Tuning a nanobody against the ATP synthase epsilon chain

How does a binder grip a patch of β-strands and loops where hydrophobic side chains lie among charges and amides? It must cover the nonpolar surface without stranding polar groups away from water. That is the problem this site on the Prochlorococcus marinus ATP synthase epsilon chain poses for a nanobody.

Target sequence: MPISLKVLAPNKNVYQGEAEEVILPSTTGQLGVLPGHISLVTAIDIGVLRLRMNSQWQSIALMGGFAEIESDEVIVLVNNAEIGSDIDVQNAEQDLKEAKLVMTKFPENEKNSEKIKALQEISKAEARIQAAKN

Starting nanobody: QLQLVESGGGLVQAGGSMRLSCAASGSISGKAMGWHRQAPGKQRELVAAILLDFTIYDDSVKGRFTISRDNTKNTVYLQMNSLKVEDTAVYYCARWDASKKTFGYWGQGTQVTVSS

Modelled complex:
Amino acid sequence: MPISLKVLAPNKNVYQGEAEEVILPSTTGQLGVLPGHISLVTAIDIGVLRLRMNSQWQSIALMGGFAEIESDEVIVLVNNAEIGSDIDVQNAEQDLKEAKLVMTKFPENEKNSEKIKALQEISKAEARIQAAKN
Amino acid sequence: QLQLVESGGGLVQAGGSMRLSCAASGSISGKAMGWHRQAPGKQRELVAAILLDFTIYDDSVKGRFTISRDNTKNTVYLQMNSLKVEDTAVYYCARWDASKKTFGYWGQGTQVTVSS
Repeated sequence: MPISLKVLAPNKNVYQGEAEEVILPSTTGQLGVLPGHISLVTAIDIGVLRLRMNSQWQSIALMGGFAEIESDEVIVLVNNAEIGSDIDVQNAEQDLKEAKLVMTKFPENEKNSEKIKALQEISKAEARIQAAKN
Repeated sequence: QLQLVESGGGLVQAGGSMRLSCAASGSISGKAMGWHRQAPGKQRELVAAILLDFTIYDDSVKGRFTISRDNTKNTVYLQMNSLKVEDTAVYYCARWDASKKTFGYWGQGTQVTVSS
């Protein structure tokens, strides 16, 4: 029996479908989910979700949140998500350039919270580029 | 049975700030918690959620609202800054129900009214 996968943002259903395997960007590392996986609730990093069905992989960029795995169902709730094939690679590459420029302007001593936000924008753009390239 | 009690709502002028609190009758440690709101004539919508150090915000409140928690007090907070008339709603605290795979434990709600 395949896995049932839902990927949600707060007021938006981004993806719903079946998968033979789901790989989640968990905060403790990549988490592979196959049918029969134990029940788990885990935090999800900014990164790329990968799913496989019929020997074909899809990617979804995730902007951080959490997921629940139970009874071959995976529910992912994140700040935002984009299916890789829907991502405008040119826009994502431009966003990465801009985020890197912002990062270079931070003073070292004040930068902890604003620097973290800049690093997150880099991570978001990188995840979008990676998901778009499949 | 888990009970969630919201407080801190009321009337505030646009541009103002308000902090909501949600007291839980049992431990919230390690549980996903969230704030939802329901404006008149609209469906209840997720505003913010938190699990461990990870937070989720609806785009309409990002940068203005901050969800936080104090596990020693079994309390969840929603700090609301730069309030807008569109933020007027009943705000509900909720806990994730793993068996139903959704938020499933609800408080009674607290009214927030933002006047122009």

All structures and effects on binding here are computed, not measured. Each variant is made from, and compared with, the best design so far, called the parent sequence. Changes are always in the binder, which is numbered sequentially rather than by an antibody scheme.

Problem: True or false: is the I56L variant predicted to bind less tightly than the parent sequence?

Solution: True, it is. In CDR2, the binder's Ile56 rests against target Pro10, Gly65, Phe66, Leu77, Val78 and Asn79. Leucine keeps all but Gly65. Since it is the same size but branches farther from the backbone, shape probably matters here. Isoleucine stays.

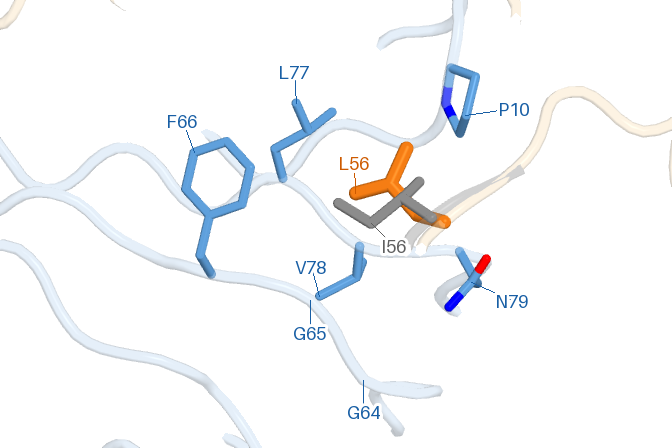
I56L, with the old side chain gray, the new one orange, and target residues including Pro10, Gly65 and Phe66 blue. Only one of the repeated predictions is pictured each time, with dashes for its possible hydrogen bonds; the text counts only contacts that most of the models share.

Problem: Is predicted binding better after A49F+D58L+W96V, or not?

Solution: Not better; it is far worse. In the parent sequence, Ala49 grazes target Phe66, Asp58 hydrogen-bonds to target Asn11, and Trp96 bonds to target Glu68 while touching Ile75. The new side chains cannot make those bonds, but the variant has no reliable placement, and no single change can be blamed.

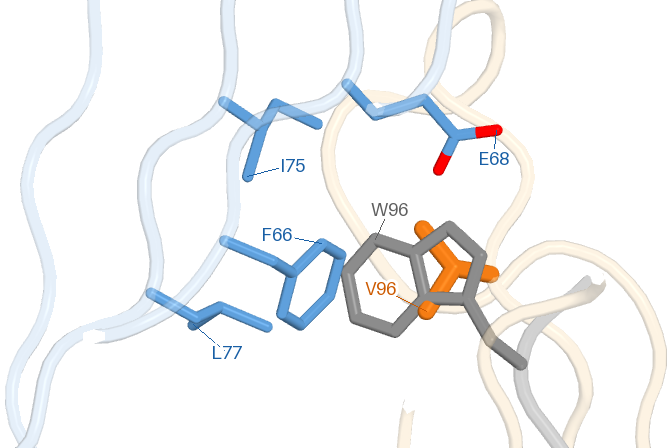
W96V beside target Phe66, Glu68, Ile75 and Leu77.

Problem: Is modelled binding gained or reduced with K100T?

Solution: Neither; it is about the same. Neither lysine nor threonine makes lasting contact from this CDR3 position, so the charge seems dispensable. The change is not kept.

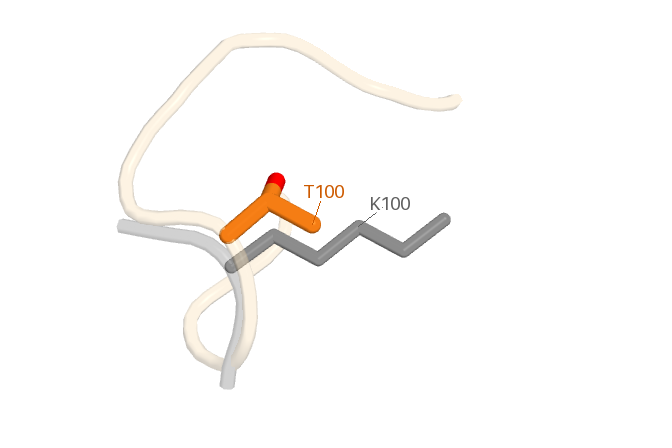
K100T, with no target residue near enough to draw.

Problem: Is the I56Y variant expected to bind worse than the parent sequence?

Solution: Yes, far worse. Isoleucine's fit against target Phe66, Leu77 and their neighbours gives way to an uncertain binding arrangement. A rigid phenol ring is probably too bulky for that space.

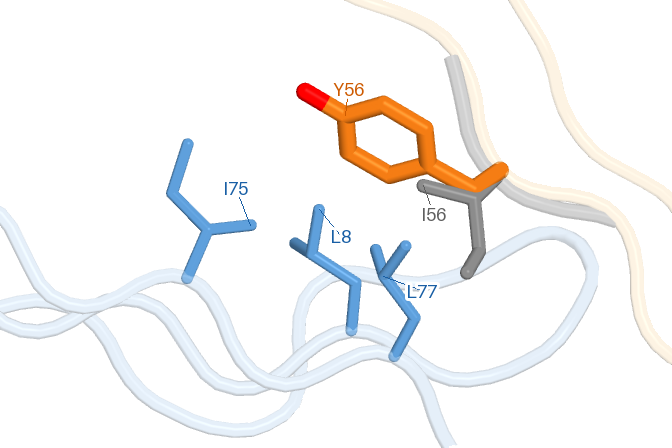
I56Y near target Leu8, Ile75 and Leu77, with the old binder overlaid on the new pose.

Problem: Does S29I compromise predicted binding?

Solution: No, it is intact, though no better. Neither residue holds onto the target from this CDR1 position. Elsewhere, binder Leu51 picks up target Thr42, and binder Phe54 picks up target Ile44 and Asp45, without evident benefit. Serine stays.

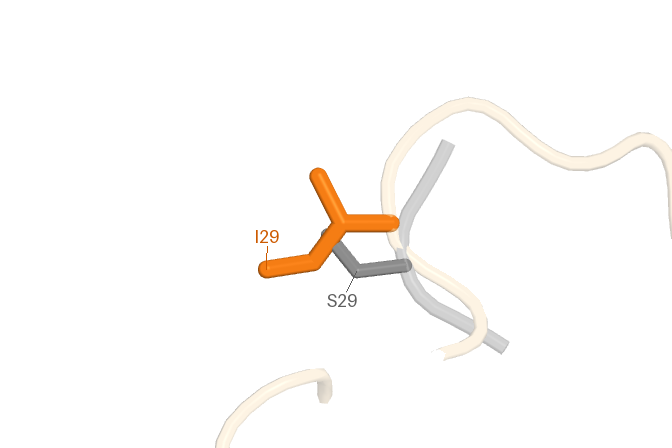
S29I, with no target residue within drawing range.

Problem: True or false: is the I56L+D58F+A98E variant modelled as binding less tightly than the parent sequence?

Solution: True, much less tightly, and its position on the target is unresolved. It repeats the unfavorable leucine, removes the Asp58 bond to target Asn11, and puts an acid where Ala98 brushes target Glu68 and Glu70. Charge repulsion may contribute, but the effects cannot be separated.

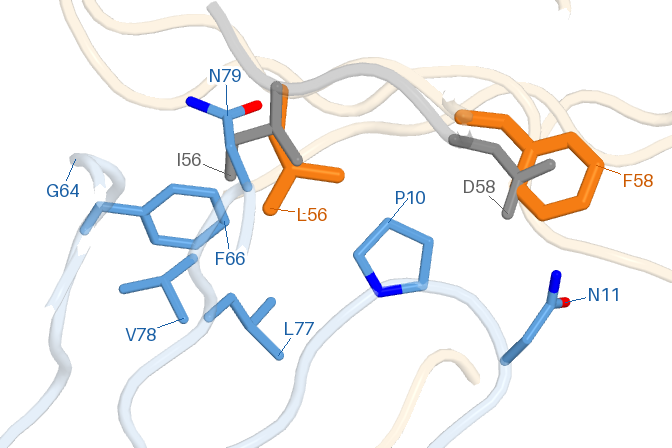
I56L+D58F among target Pro10, Asn11, Phe66 and Leu77.

Problem: Is computed binding better after W96Y, or not?

Solution: It is much worse. In CDR3, Trp96 hydrogen-bonds to target Glu68 and leans on Ile75, whereas tyrosine only skims Glu68. The smaller ring apparently cannot replace the indole. Binder Lys101 also loses its packing against target Glu73, and a new bond from binder Lys62 to the target's Asn79 backbone does not compensate.

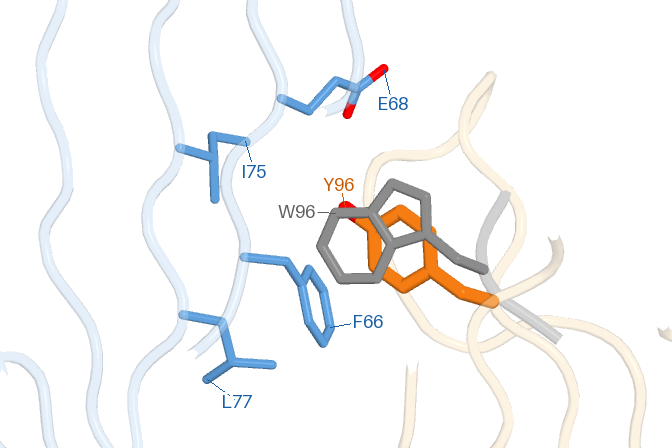
W96Y with target Phe66, Glu68, Ile75 and Leu77.

Problem: Is predicted binding gained or reduced with K101R?

Solution: Neither; it is essentially unchanged. Both CDR3 side chains are positive, form salt bridges with target Glu70 and Glu73, and touch Ile75. Arginine adds a hydrogen bond to the Glu70 backbone for no clear gain, so lysine stays.

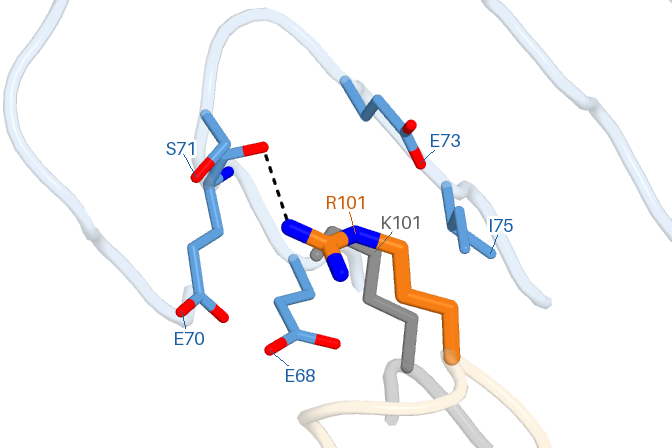
K101R near target Glu68, Glu70, Glu73 and Ile75.

Problem: Is the Y57Q variant predicted to bind worse than the parent sequence?

Solution: Yes, worse. This CDR2 residue bonds to target Asn79 through the backbone, and glutamine preserves that bond. However, binder Ile56 loses Asn79, even as binder Leu52 and Phe54 gain contacts around target Val41. The tyrosine ring may help hold its neighbour in place.

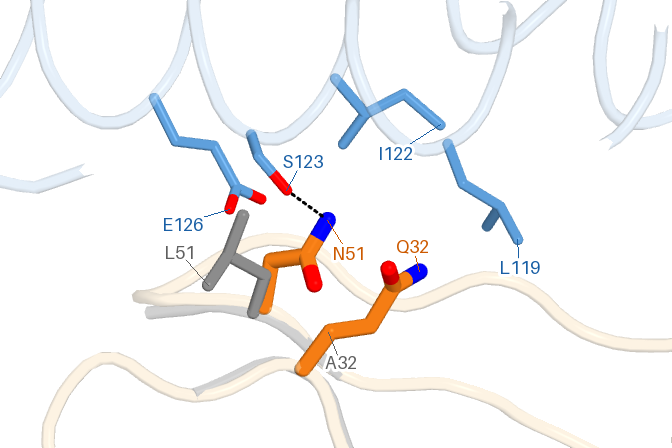
Y57Q beside target Asn79.

Problem: Does A32Q+L51N+W96R compromise modelled binding?

Solution: Yes, severely, leaving no dependable pose. Binder Ala32 and Leu51 normally cover target Phe66, with Leu51 also reaching Val41. Polar amides plausibly suit that greasy patch poorly, but the simultaneous loss of Trp96 could explain the result too.

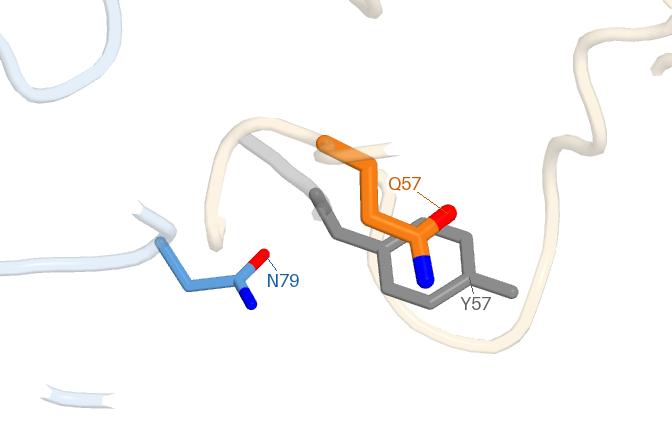
A32Q+L51N near target Leu119, Ile122, Ser123 and Glu126, with the old binder overlaid on the new pose.

Problem: True or false: is the L51H+D58A+W96R variant expected to bind less tightly than the parent sequence?

Solution: True, by a wide margin, and no trustworthy arrangement emerges. The changes replace the residues that cover target Val41 and Phe66 and bond to target Asn11 and Glu68. Any attraction between arginine and the nearby target glutamates is evidently insufficient.

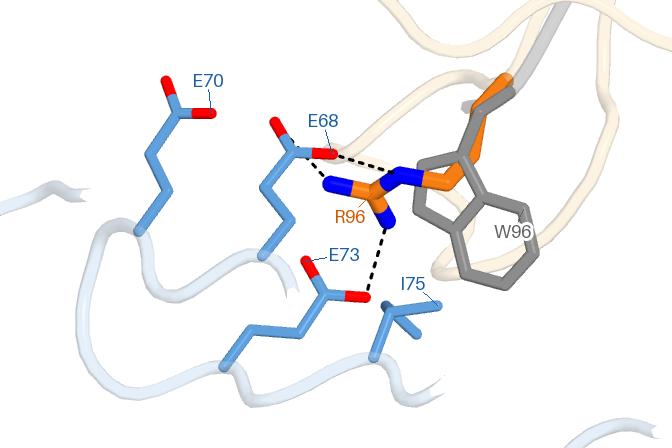
W96R near target Glu68, Glu70, Glu73 and Ile75, with the old binder overlaid on the new pose.

Problem: Is predicted binding better after I56W, or not?

Solution: No, it is far worse. Isoleucine nestles among target Pro10, Phe66 and Leu77, while the tryptophan variant finds no convincing fit. As with tyrosine, excess bulk is the likely cause.

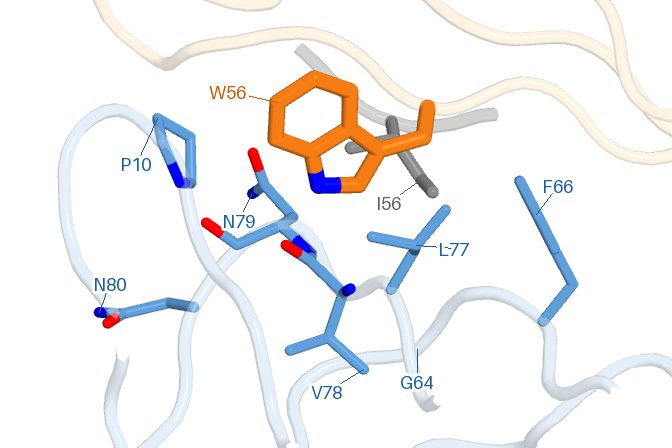
I56W among target Pro10, Phe66, Leu77 and Asn79.

Problem: Is computed binding gained or reduced with T55Y?

Solution: Neither; it stays about level. This CDR2 position hydrogen-bonds to target Asn79 through the backbone, which either residue can do. The starting nanobody remains the parent sequence.

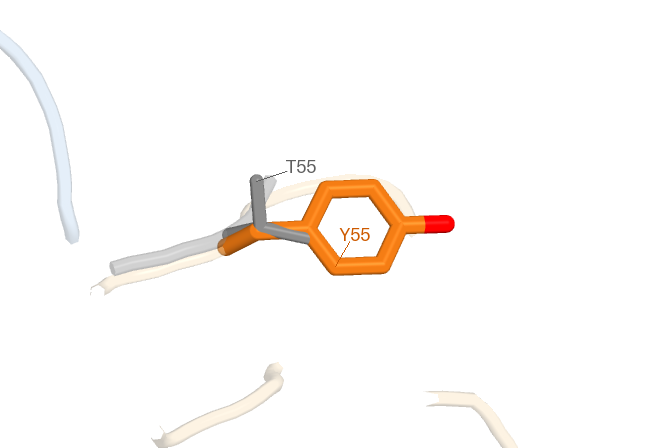
T55Y, with no target residue close enough to show.

Problem: Is the A32V variant expected to bind worse than the parent sequence?

Solution: No, better. Both alanine and valine touch target Phe66 from CDR1. The partner is the same, but valine's extra methyl groups may cover the ring more fully. A32V is carried forward.

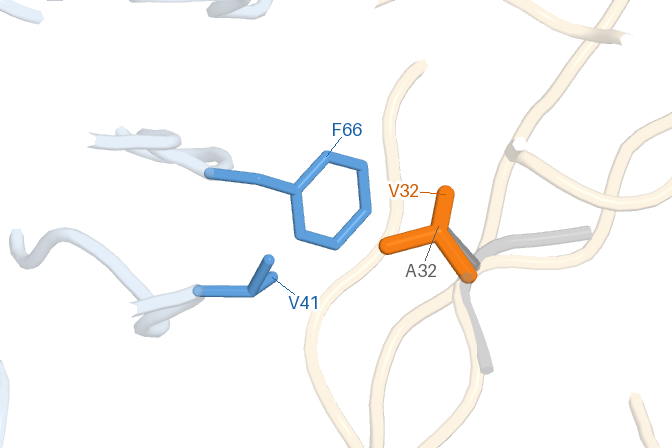
A32V beside target Val41 and Phe66.

Problem: Does S99R compromise predicted binding?

Solution: No, it is roughly unchanged. Ser99 in CDR3 only grazes target Glu68 and Glu70, and arginine only grazes Glu70. The opposite charges form no salt bridge, and serine stays.

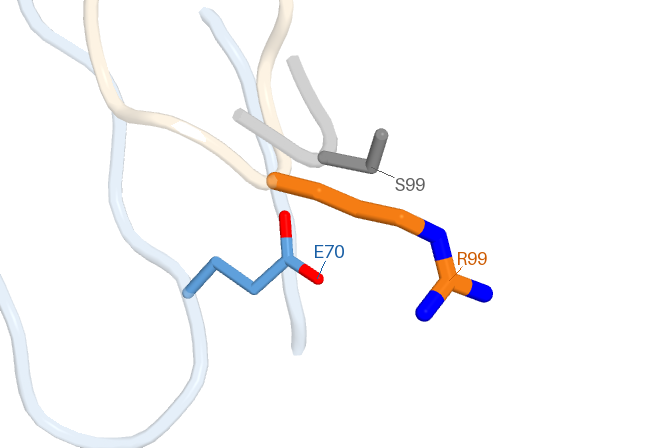
S99R near target Glu70.

Problem: True or false: with binder Val32 in place, is the W96Y variant predicted to bind less tightly than the parent sequence?

Solution: True, far less tightly. Tyrosine touches target Glu68 but lacks tryptophan's hydrogen bond. Binder Lys101 trades its salt bridge with target Glu70 for one with Glu68, while binder Ile56 and Asp58 lose target Gly65 and Pro10, respectively. Despite some new contacts, the disturbance seems to spread across the interface.

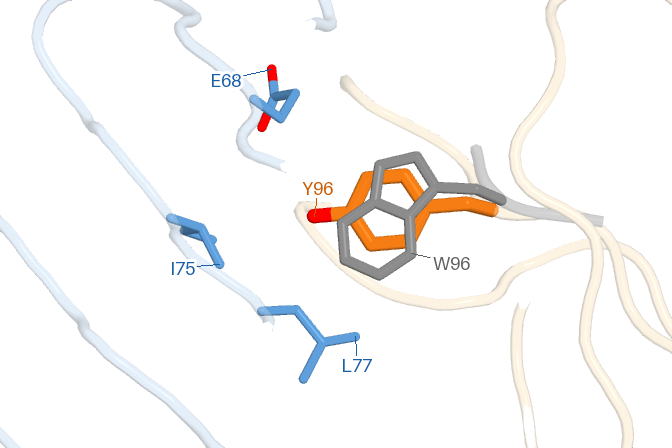
W96Y with target Glu68, Ile75 and Leu77.

Problem: Is modelled binding better after F54Y+I56V+K101F, or not?

Solution: Better, yes, and the binder shifts. Phe54 touches target Thr27 and Ala43, whereas Tyr54 covers Val41, Thr42, Ala43 and Phe66. The shorter Val56 loses target Pro10 and Gly65. Phe101 gives up lysine's salt bridges to lie against target Ser4, Leu5, Lys6, Glu73 and Val74, with a backbone hydrogen bond to Lys6. Flat rings may suit these strand surfaces, though no change can be credited alone.

Elsewhere, binder Glu45, Leu51 and Leu52 gain target Asn11, Glu68 and Val41, respectively. Binder Val32 leaves target Phe66, and binder Leu46 and Thr55 lose backbone bonds. All three changes are carried forward.

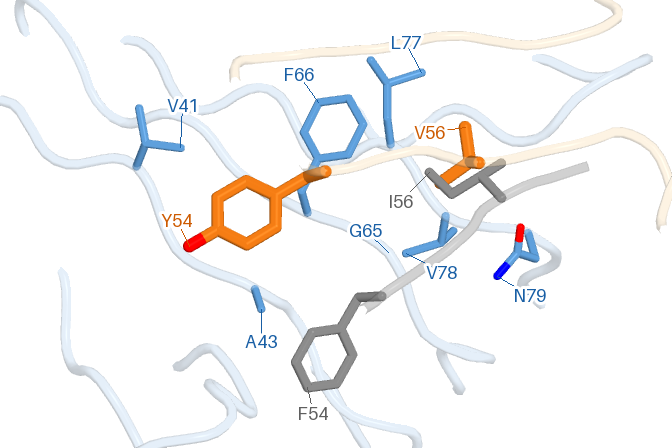
F54Y+I56V among target Val41, Ala43, Phe66 and Leu77.

Problem: Is predicted binding gained or reduced with V56T+D97V+F101L?

Solution: Greatly reduced, with no reliable placement. Threonine brings a hydroxyl to the position facing target Phe66 and Leu77, and leucine removes the ring lying along target Ser4 to Lys6. Either could hurt, as could losing binder Asp97, which makes no lasting contact but might shape CDR3.

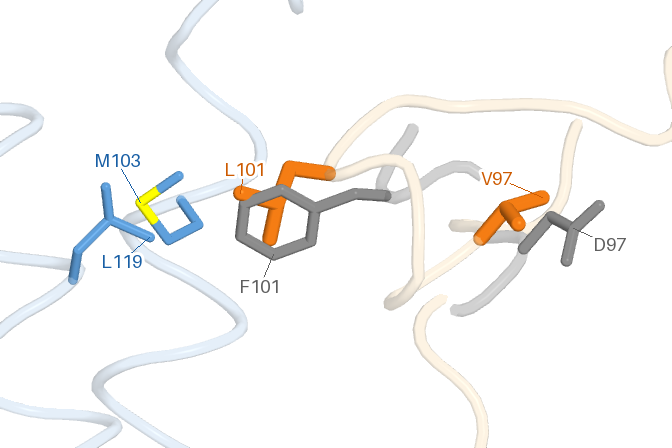
D97V+F101L near target Met103 and Leu119, with the old binder overlaid on the new pose.

Problem: Is the V56I variant expected to bind worse than the parent sequence?

Solution: No, better. Isoleucine keeps valine's contacts and recovers target Pro10 and Gly65, probably because its extra carbon fills a gap. This suggests that F54Y+K101F improves predicted binding despite the accompanying valine. V56I is kept.

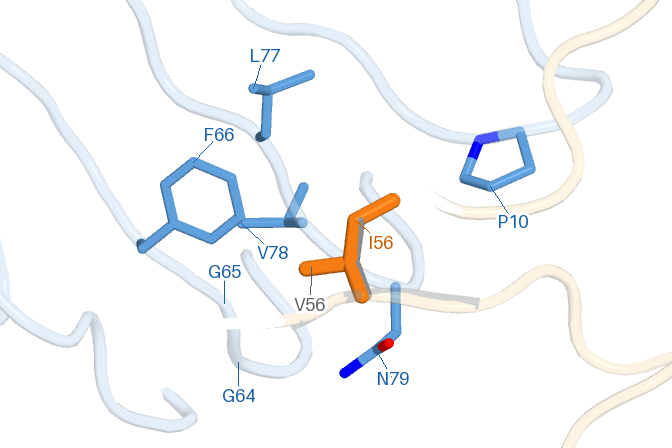
V56I among target Pro10, Gly65, Phe66 and Leu77.

The best design overall carries A32V+F54Y+K101F. Its interface is modelled with confidence, and it is predicted to bind far better than the starting nanobody.

Final sequence: QLQLVESGGGLVQAGGSMRLSCAASGSISGKVMGWHRQAPGKQRELVAAILLDYTIYDDSVKGRFTISRDNTKNTVYLQMNSLKVEDTAVYYCARWDASKFTFGYWGQGTQVTVSS

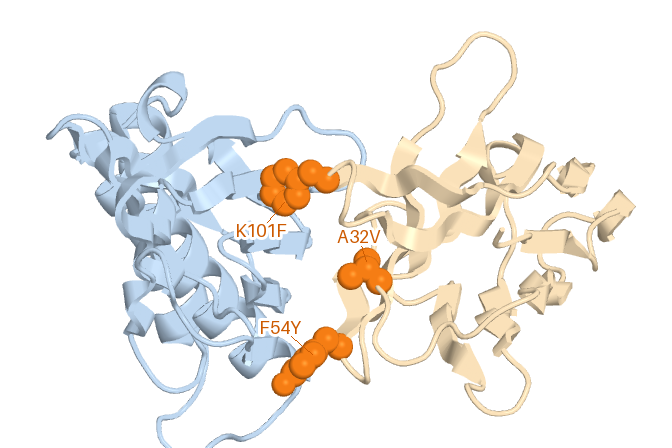
The final complex, with the target pale blue, the binder pale orange, and the side chains of A32V+F54Y+K101F as orange spheres.

The predictions favor a closely fitted hydrophobic centre, with binder Ile56 against target Pro10, Gly65, Phe66 and Leu77. They favor aromatics around it: Trp96, which ends up on target Lys6, Leu8 and Ile75, and Tyr54 and Phe101, which are supported only as a pair. Binder Leu51 and Leu52 cover target Val41, while binder Tyr57 and Asp58 hydrogen-bond to target Asn79 and Asn11. Valine at binder position 32 helps when introduced, although its contact does not survive the shift.

In the binder, the predictions argue against shortening, rebranching or adding aromatic bulk at position 56, replacing Trp96, or trading Tyr57 for glutamine. They show little to gain from the changes tried at positions 29, 55, 99 and 100, whose side chains scarcely engage the target.